# Nanobody substitutions against a Bacteroides DUF2490 domain-containing protein

Target sequence: QARLRSRLKLAYAPEKGIVSPYFSIEIYQSLDDAPFWRADRMRYRPGVEIALAKRWALDVFYCYQYESPKGKHIAGVEIGYSF

Starting nanobody, numbered sequentially along the chain: QVQLVESGGGPVEAGGSLRLSCAASGRTFHLELMAWFRQAPGKEREFLSVLEWDDGSTSIADSVKGRFTMSRDPAKITVYLQMNGLKPEDTAVYYCAATKNYFPLAYSLTSFYTDWGQGTQVTVSS

In silico complex, binder last:
Amino acid sequence: QARLRSRLKLAYAPEKGIVSPYFSIEIYQSLDDAPFWRADRMRYRPGVEIALAKRWALDVFYCYQYESPKGKHIAGVEIGYSF
Amino acid sequence: QVQLVESGGGPVEAGGSLRLSCAASGRTFHLELMAWFRQAPGKEREFLSVLEWDDGSTSIADSVKGRFTMSRDPAKITVYLQMNGLKPEDTAVYYCAATKNYFPLAYSLTSFYTDWGQGTQVTVSS
Repeated sequence: QARLRSRLKLAYAPEKGIVSPYFSIEIYQSLDDAPFWRADRMRYRPGVEIALAKRWALDVFYCYQYESPKGKHIAGVEIGYSF
Repeated sequence: QVQLVESGGGPVEAGGSLRLSCAASGRTFHLELMAWFRQAPGKEREFLSVLEWDDGSTSIADSVKGRFTMSRDPAKITVYLQMNGLKPEDTAVYYCAATKNYFPLAYSLTSFYTDWGQGTQVTVSS
């Protein structure tokens, strides 16, 4: 199934401190079954990135995923490394 | 707080080629976009190209399409600008920029980018 993914992200990186809040939106549109203006799935993801060390970070987030007529609530944690 | 260091600039004859490099370091986790801009004397910074870190896809400004290409080293946070067929009007300071923001319609705007390198001079002699 072909899908188009569009997204937007706003992130704040303070000059001092280890917490960087962000918010993202993802829009998925089916290219097979529906007009391109109809969204199959929406994701709304507020989160924070926490600097644990120079090369390590933690991403803690909440994601609301809407697929008409139902929604899902997702909570997640991701750890990342910067080479 | 992403640090960006450009390199590879210098003098070059018209018709020649250069490859610019930009290495990113610091807090690079979830970096979204890296871009190249240039600024000729007395002019505003001009967008050249952008790379989406998620999948490595690029977009190139129409003014340099066919002559310039952008790429990355997938093993590290480094992007390149390959410049072919250089002309005297390509003489400028070339800047690398980066952001953790993502908005496709804004990627050509200087104000969209939160981190900038010091720039590298490219001088094309006739």

All structures were modeled, and every binding effect is a prediction drawn from them rather than a measurement.

## Step 1: N101A

In the binder's CDR3, N101 hydrogen-bonded to the backbone of target A11. N101A was notable for sharply impairing predicted binding. The variant could not be placed reliably on the target. Alanine has no polar side-chain group, so losing that bond was a plausible cause.

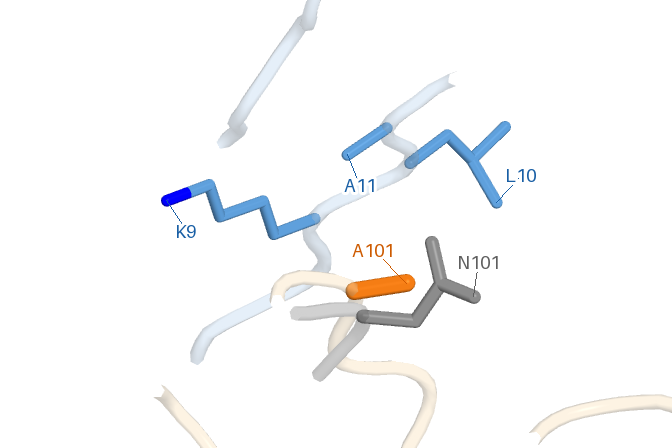
N101A near target K9, L10 and A11, with the old side chain in gray, the new one in orange and target residues in blue. Dashes in these pictures mark polar contacts in a single prediction; some don't hold up in repeat predictions, and the text doesn't count them.

## Step 2: Y102S

The neighboring binder residue, Y102, lay against target R7 and K9 and made a backbone-to-backbone hydrogen bond with K9. The Y102S complex was likely much looser than the incumbent's. No dependable binding geometry emerged. Serine probably offered too little surface to cover the long aliphatic stems of arginine and lysine.

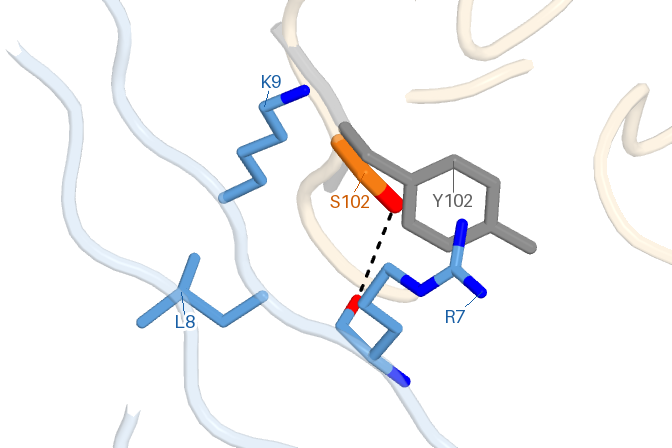
Y102S near target R7, L8 and K9.

## Step 3: R27Y

In CDR1, R27 hydrogen-bonded to the backbone of target G17. The modeled effect of R27Y was to reduce binding. Its placement was uncertain, though a rigid ring may have been unable to reproduce the reach of arginine.

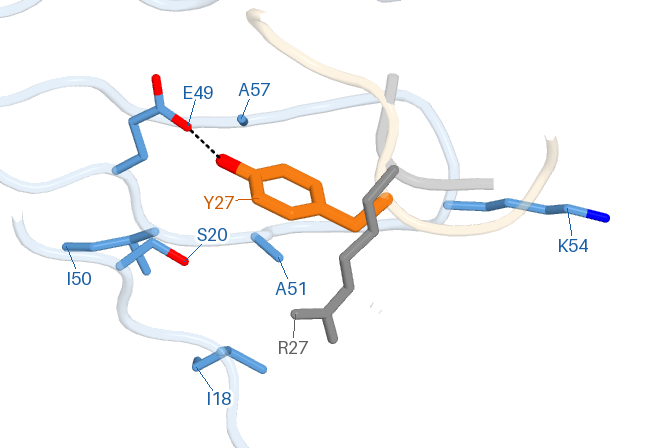
R27Y near target I18, E49, A51 and K54.

## Step 4: D54M and Y102K

In CDR2, D54 formed a salt bridge with target R5, while Y102 covered target R7 and K9. The binder bearing D54M and Y102K was predicted to underperform the incumbent badly. It had no trustworthy pose. Removing an acid and adding a base beside a positive patch could both have been costly.

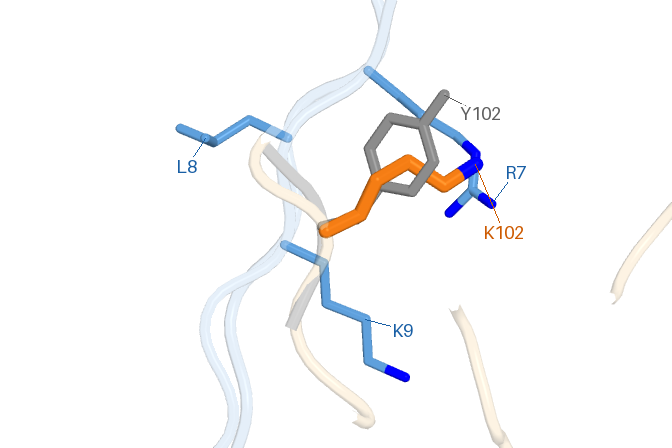
Y102K near target R7, L8 and K9, with the variant laid onto the earlier design's pose.

## Step 5: D54E

This substitution lengthened the binder acid that paired with target R5. Tighter binding was computed for D54E, and it became the incumbent. E54 formed salt bridges with both target R5 and R7, and binder F29 gained contact with target I79. The extra methylene probably let the carboxylate reach both arginines.

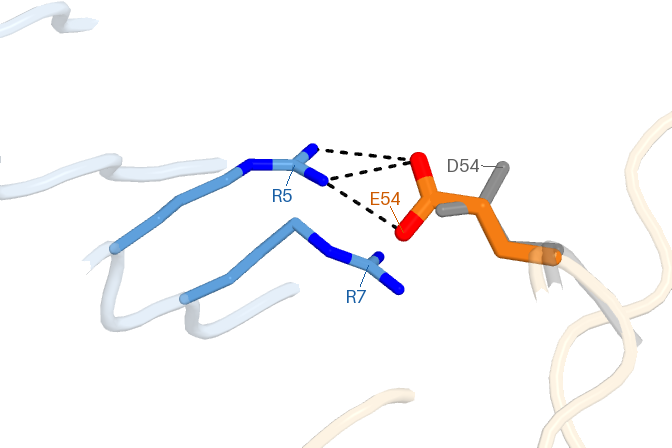
D54E near target R5 and R7.

## Step 6: Y102W

Tryptophan replaced the binder tyrosine resting on target R7 and K9. With Y102W, predicted affinity fell steeply. W102 retained both the packing and the backbone bond to K9, so the contacts did not explain the loss.

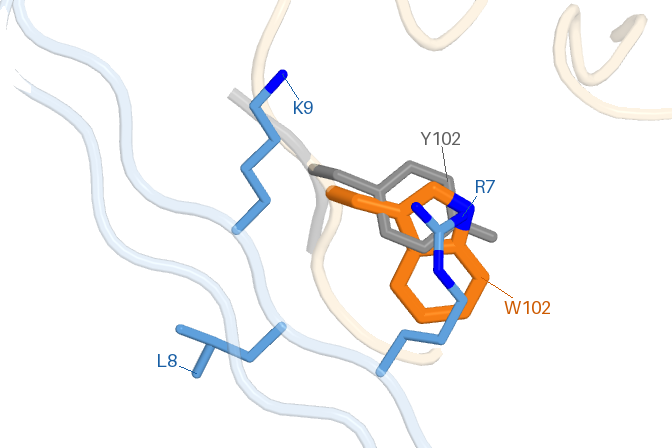
Y102W near target R7, L8 and K9.

## Step 7: T28R and P104F

In CDR1, T28 hydrogen-bonded to target S82 through its backbone and side chain, while P104 in CDR3 only grazed target R7. T28R with P104F was of interest because it severely impaired modeled binding. No reliable complex resulted. The loss of the threonine hydroxyl or of proline's constraint on the loop may have been responsible.

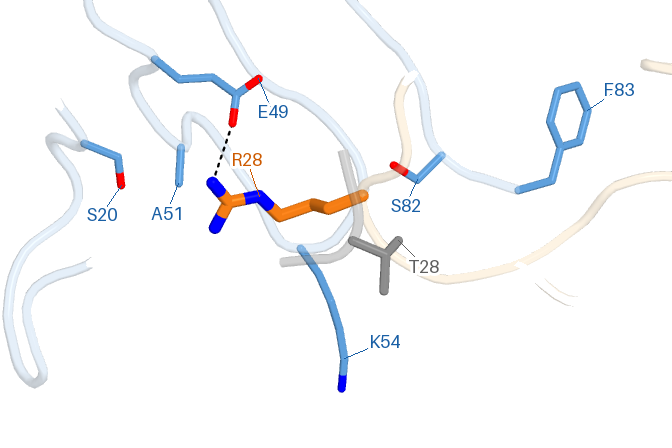
T28R near target E49, K54, S82 and F83.

## Step 8: T28L and F29L

Beside T28 and its bonds to target S82, binder F29 lay across target E49, A57, D59, E78, I79 and G80, with its own backbone bond to S82. The complex bearing T28L and F29L was likely far looser than the incumbent's.

L28 made no lasting contact, and L29 kept only E49, A57 and G80. Binder G26 and H30 lost hydrogen bonds to target S82 and E78, respectively, although Y102 gained contact with target L8. Together, the leucines appeared to loosen CDR1's hold on the target's last strand.

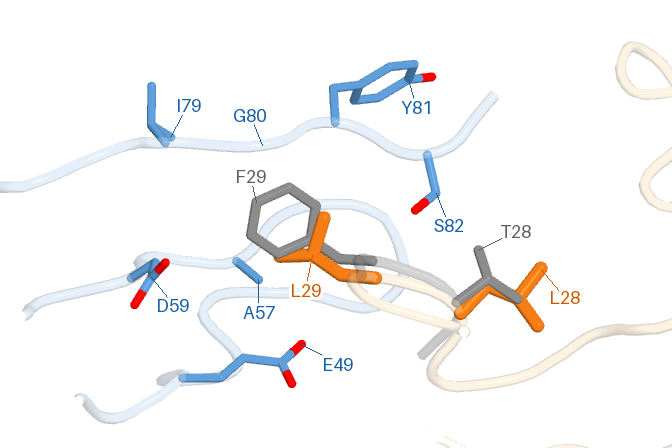
T28L and F29L near target E49, A57, G80 and S82.

## Step 9: R27Q

Glutamine replaced the binder arginine bonded to the backbone of target G17. Relative to the incumbent, R27Q greatly reduced predicted binding. Q27 bonded instead to the backbone of target A53, the binder shifted, and F29 lost contact with target E49. In this background, the new bond apparently did not compensate for the rearrangement.

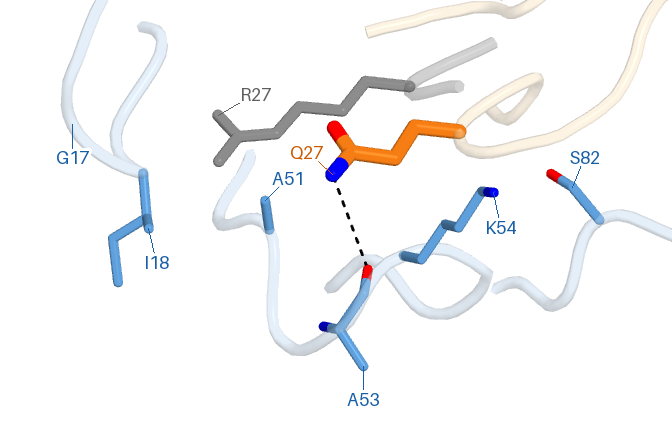
R27Q near target G17, A51, A53 and K54.

## Step 10: E32Q and K100D

In CDR1, E32 formed salt bridges with target R7 and K9, while K100 in CDR3 paired with target E49. The binder bearing E32Q and K100D underperformed the incumbent in the prediction.

The pose moved, with Q32 hydrogen-bonding to target R5 and lying against R7, and D100 forming a salt bridge with K9 and a backbone bond to R7. Binder R27 took over target E49, but T28 and F29 lost their backbone bonds to target S82, and H30 its bond to K9. The new charge pairs seemingly came at the expense of CDR1's anchoring.

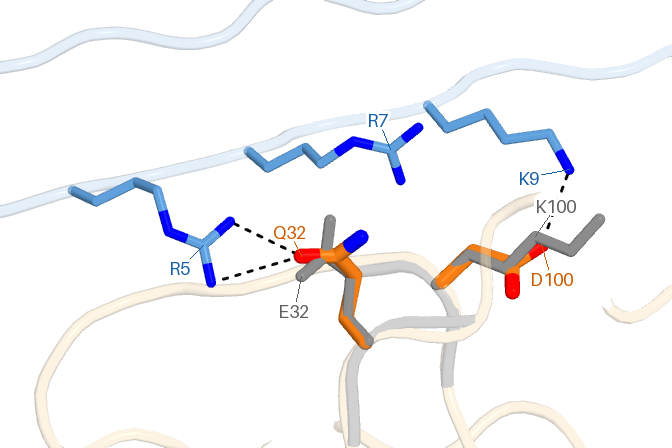
E32Q and K100D near target R5, R7 and K9, with the old binder laid onto the new pose.

## Step 11: E32I

Isoleucine replaced the binder glutamate paired with target R7 and K9. Much weaker binding was computed for E32I. The model found no convincing arrangement. As in the previous step, the result suggested that this basic patch favored an acid at position 32.

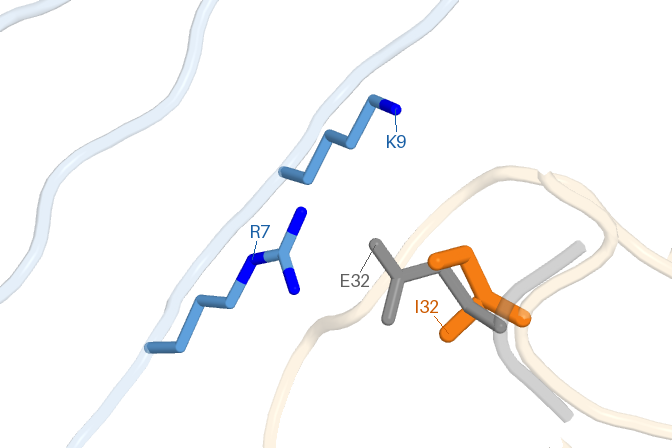
E32I near target R7 and K9.

## Step 12: G26I and Y102L

In CDR1, the backbone of G26 bonded to target S82, while Y102 rested on target R7 and K9. With G26I and Y102L, expected affinity dropped sharply. The binder's position was unresolved. Isoleucine may have restricted the loop, and leucine may have fitted the tyrosine site poorly, but their effects were not separable.

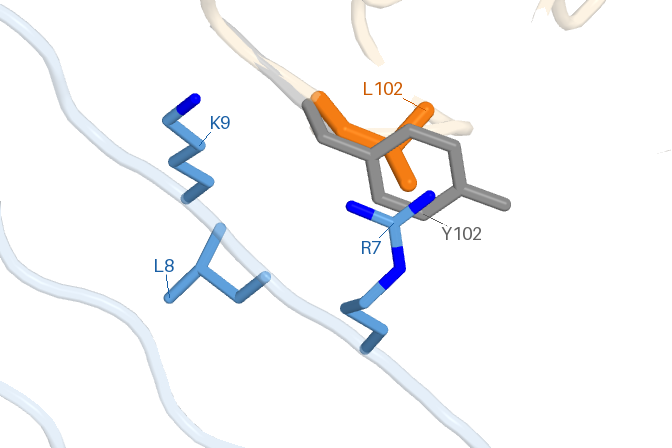
Y102L near target R7, L8 and K9, with the variant laid onto the earlier design's pose.

## Step 13: R27Q and N101S

Binder R27 and N101 bonded to the backbones of target G17 and A11, respectively. R27Q with N101S merited attention because it improved predicted binding, and the pair joined E54 in the incumbent.

Q27 lay against target A51 and bonded to the backbones of A53 and K54, while S101 preserved the A11 bond. Binder K100 gained a backbone bond to target K9, and T114 met target A13. F29 lost target A57 and I79, and H30 lost its K9 bond.

This variant differed from that of step 9 only by N101S, so serine turned the outcome around in the Q27 background. Its shorter side chain perhaps seated CDR3 closer to the target strand. N101S was not tested without Q27.

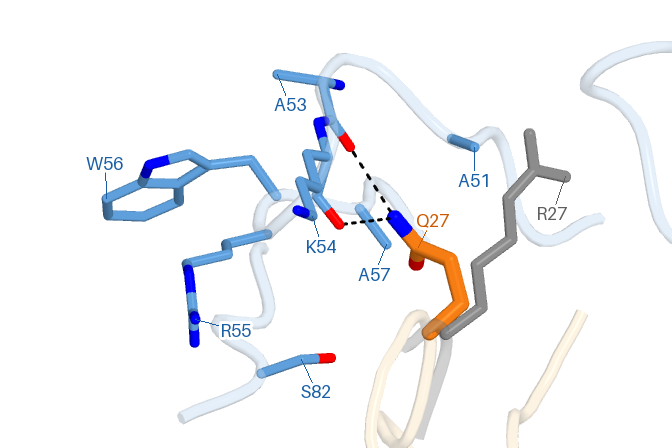
R27Q near target A51, A53 and K54.

## Step 14: G26D and F29Y

Binder G26 and F29 both made backbone bonds to target S82, and the F29 ring lay against target E78 and G80. The complex bearing G26D and F29Y was likely much looser than the incumbent's.

D26 merely brushed target K54, and Y29 scarcely reached E49 and S82. The binder shifted, bringing its Q1 to target P14 and E15 and its K100 to target S20, while Q27 lost A51 and A53 and T28 lost its backbone bond to S82. Either a side chain at position 26 or the added hydroxyl could have dislodged CDR1.

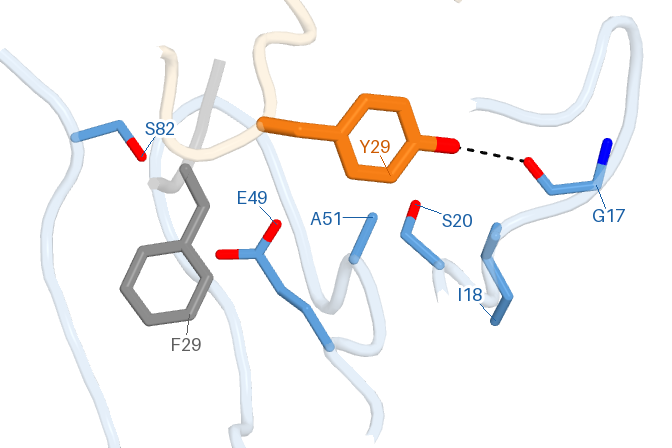
F29Y near target E49, A51 and S82, with the old binder laid onto the new pose.

## Step 15: Q27R and S101A

Binder Q27 engaged target A51, A53 and K54, and S101 bonded to the backbone of target A11. The predicted effect of Q27R with S101A was a large reduction in binding.

R27 only skimmed target G17, A51 and S82, and A101 made faint contact with K9 and A11. Binder F29 regained target A57 but lost E78, and T114 lost A13. Both side chains gave up their hydrogen bonds, which probably contributed, in keeping with the alanine result in step 1.

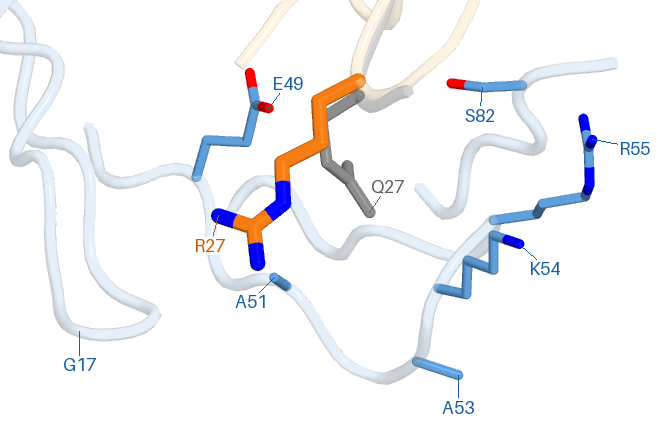
Q27R near target G17, A51, A53 and S82.

## Step 16: Q27N and S101D

These substitutions shortened the binder amide that reached target A53 and K54 and put a charge at the position bonded to target A11. The binder bearing Q27N and S101D was predicted to fall far short of the incumbent. It could not be positioned with confidence. Asparagine may have been too short, and aspartate cannot normally donate a hydrogen bond, but neither was tested alone.

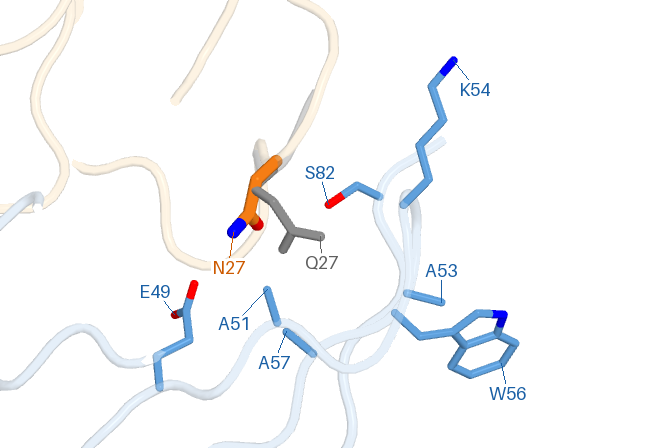
Q27N near target A51, A53 and K54, with the variant laid onto the earlier design's pose.

## Final design and target preferences

The best design came from step 13 and carried R27Q, D54E and N101S. It was predicted to bind far better than the starting nanobody, with moderate confidence in the modeled interface.

Final sequence: QVQLVESGGGPVEAGGSLRLSCAASGQTFHLELMAWFRQAPGKEREFLSVLEWEDGSTSIADSVKGRFTMSRDPAKITVYLQMNGLKPEDTAVYYCAATKSYFPLAYSLTSFYTDWGQGTQVTVSS

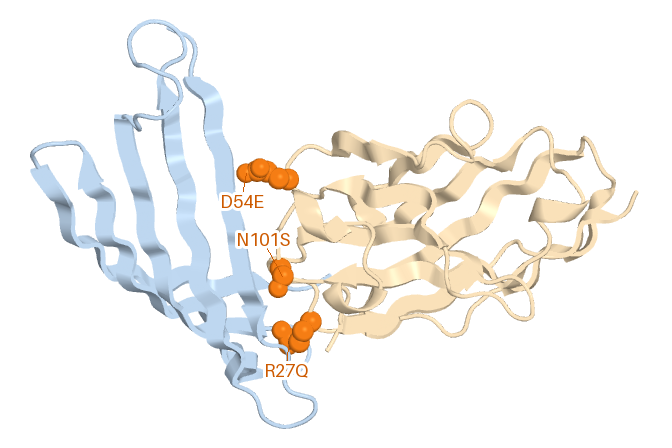
The whole final complex, with the target in pale blue, the binder in pale orange and side chains that differ from the start as orange spheres.

The predictions favored acids opposite the target's R5, R7 and K9, namely binder E32 and the longer-reaching E54. Along the same strand, they favored tyrosine at binder position 102 and a neutral hydrogen-bond donor at 101, with serine preferred alongside Q27. Binder K100 paired with target E49, and F103, which was never varied, covered target L8.

In CDR1, the favored arrangement kept G26, T28 and F29 bonded to target S82, with the phenyl ring over target E78 and G80 and binder H30 against target D59 and E78. Glutamine at 27 was favored only together with S101.

The predictions argued against replacing Y102, even with another aromatic, removing the acid at 32, or placing alanine at 101. Changes at 26, 28 and 29 also fared poorly, although they were tested only in pairs.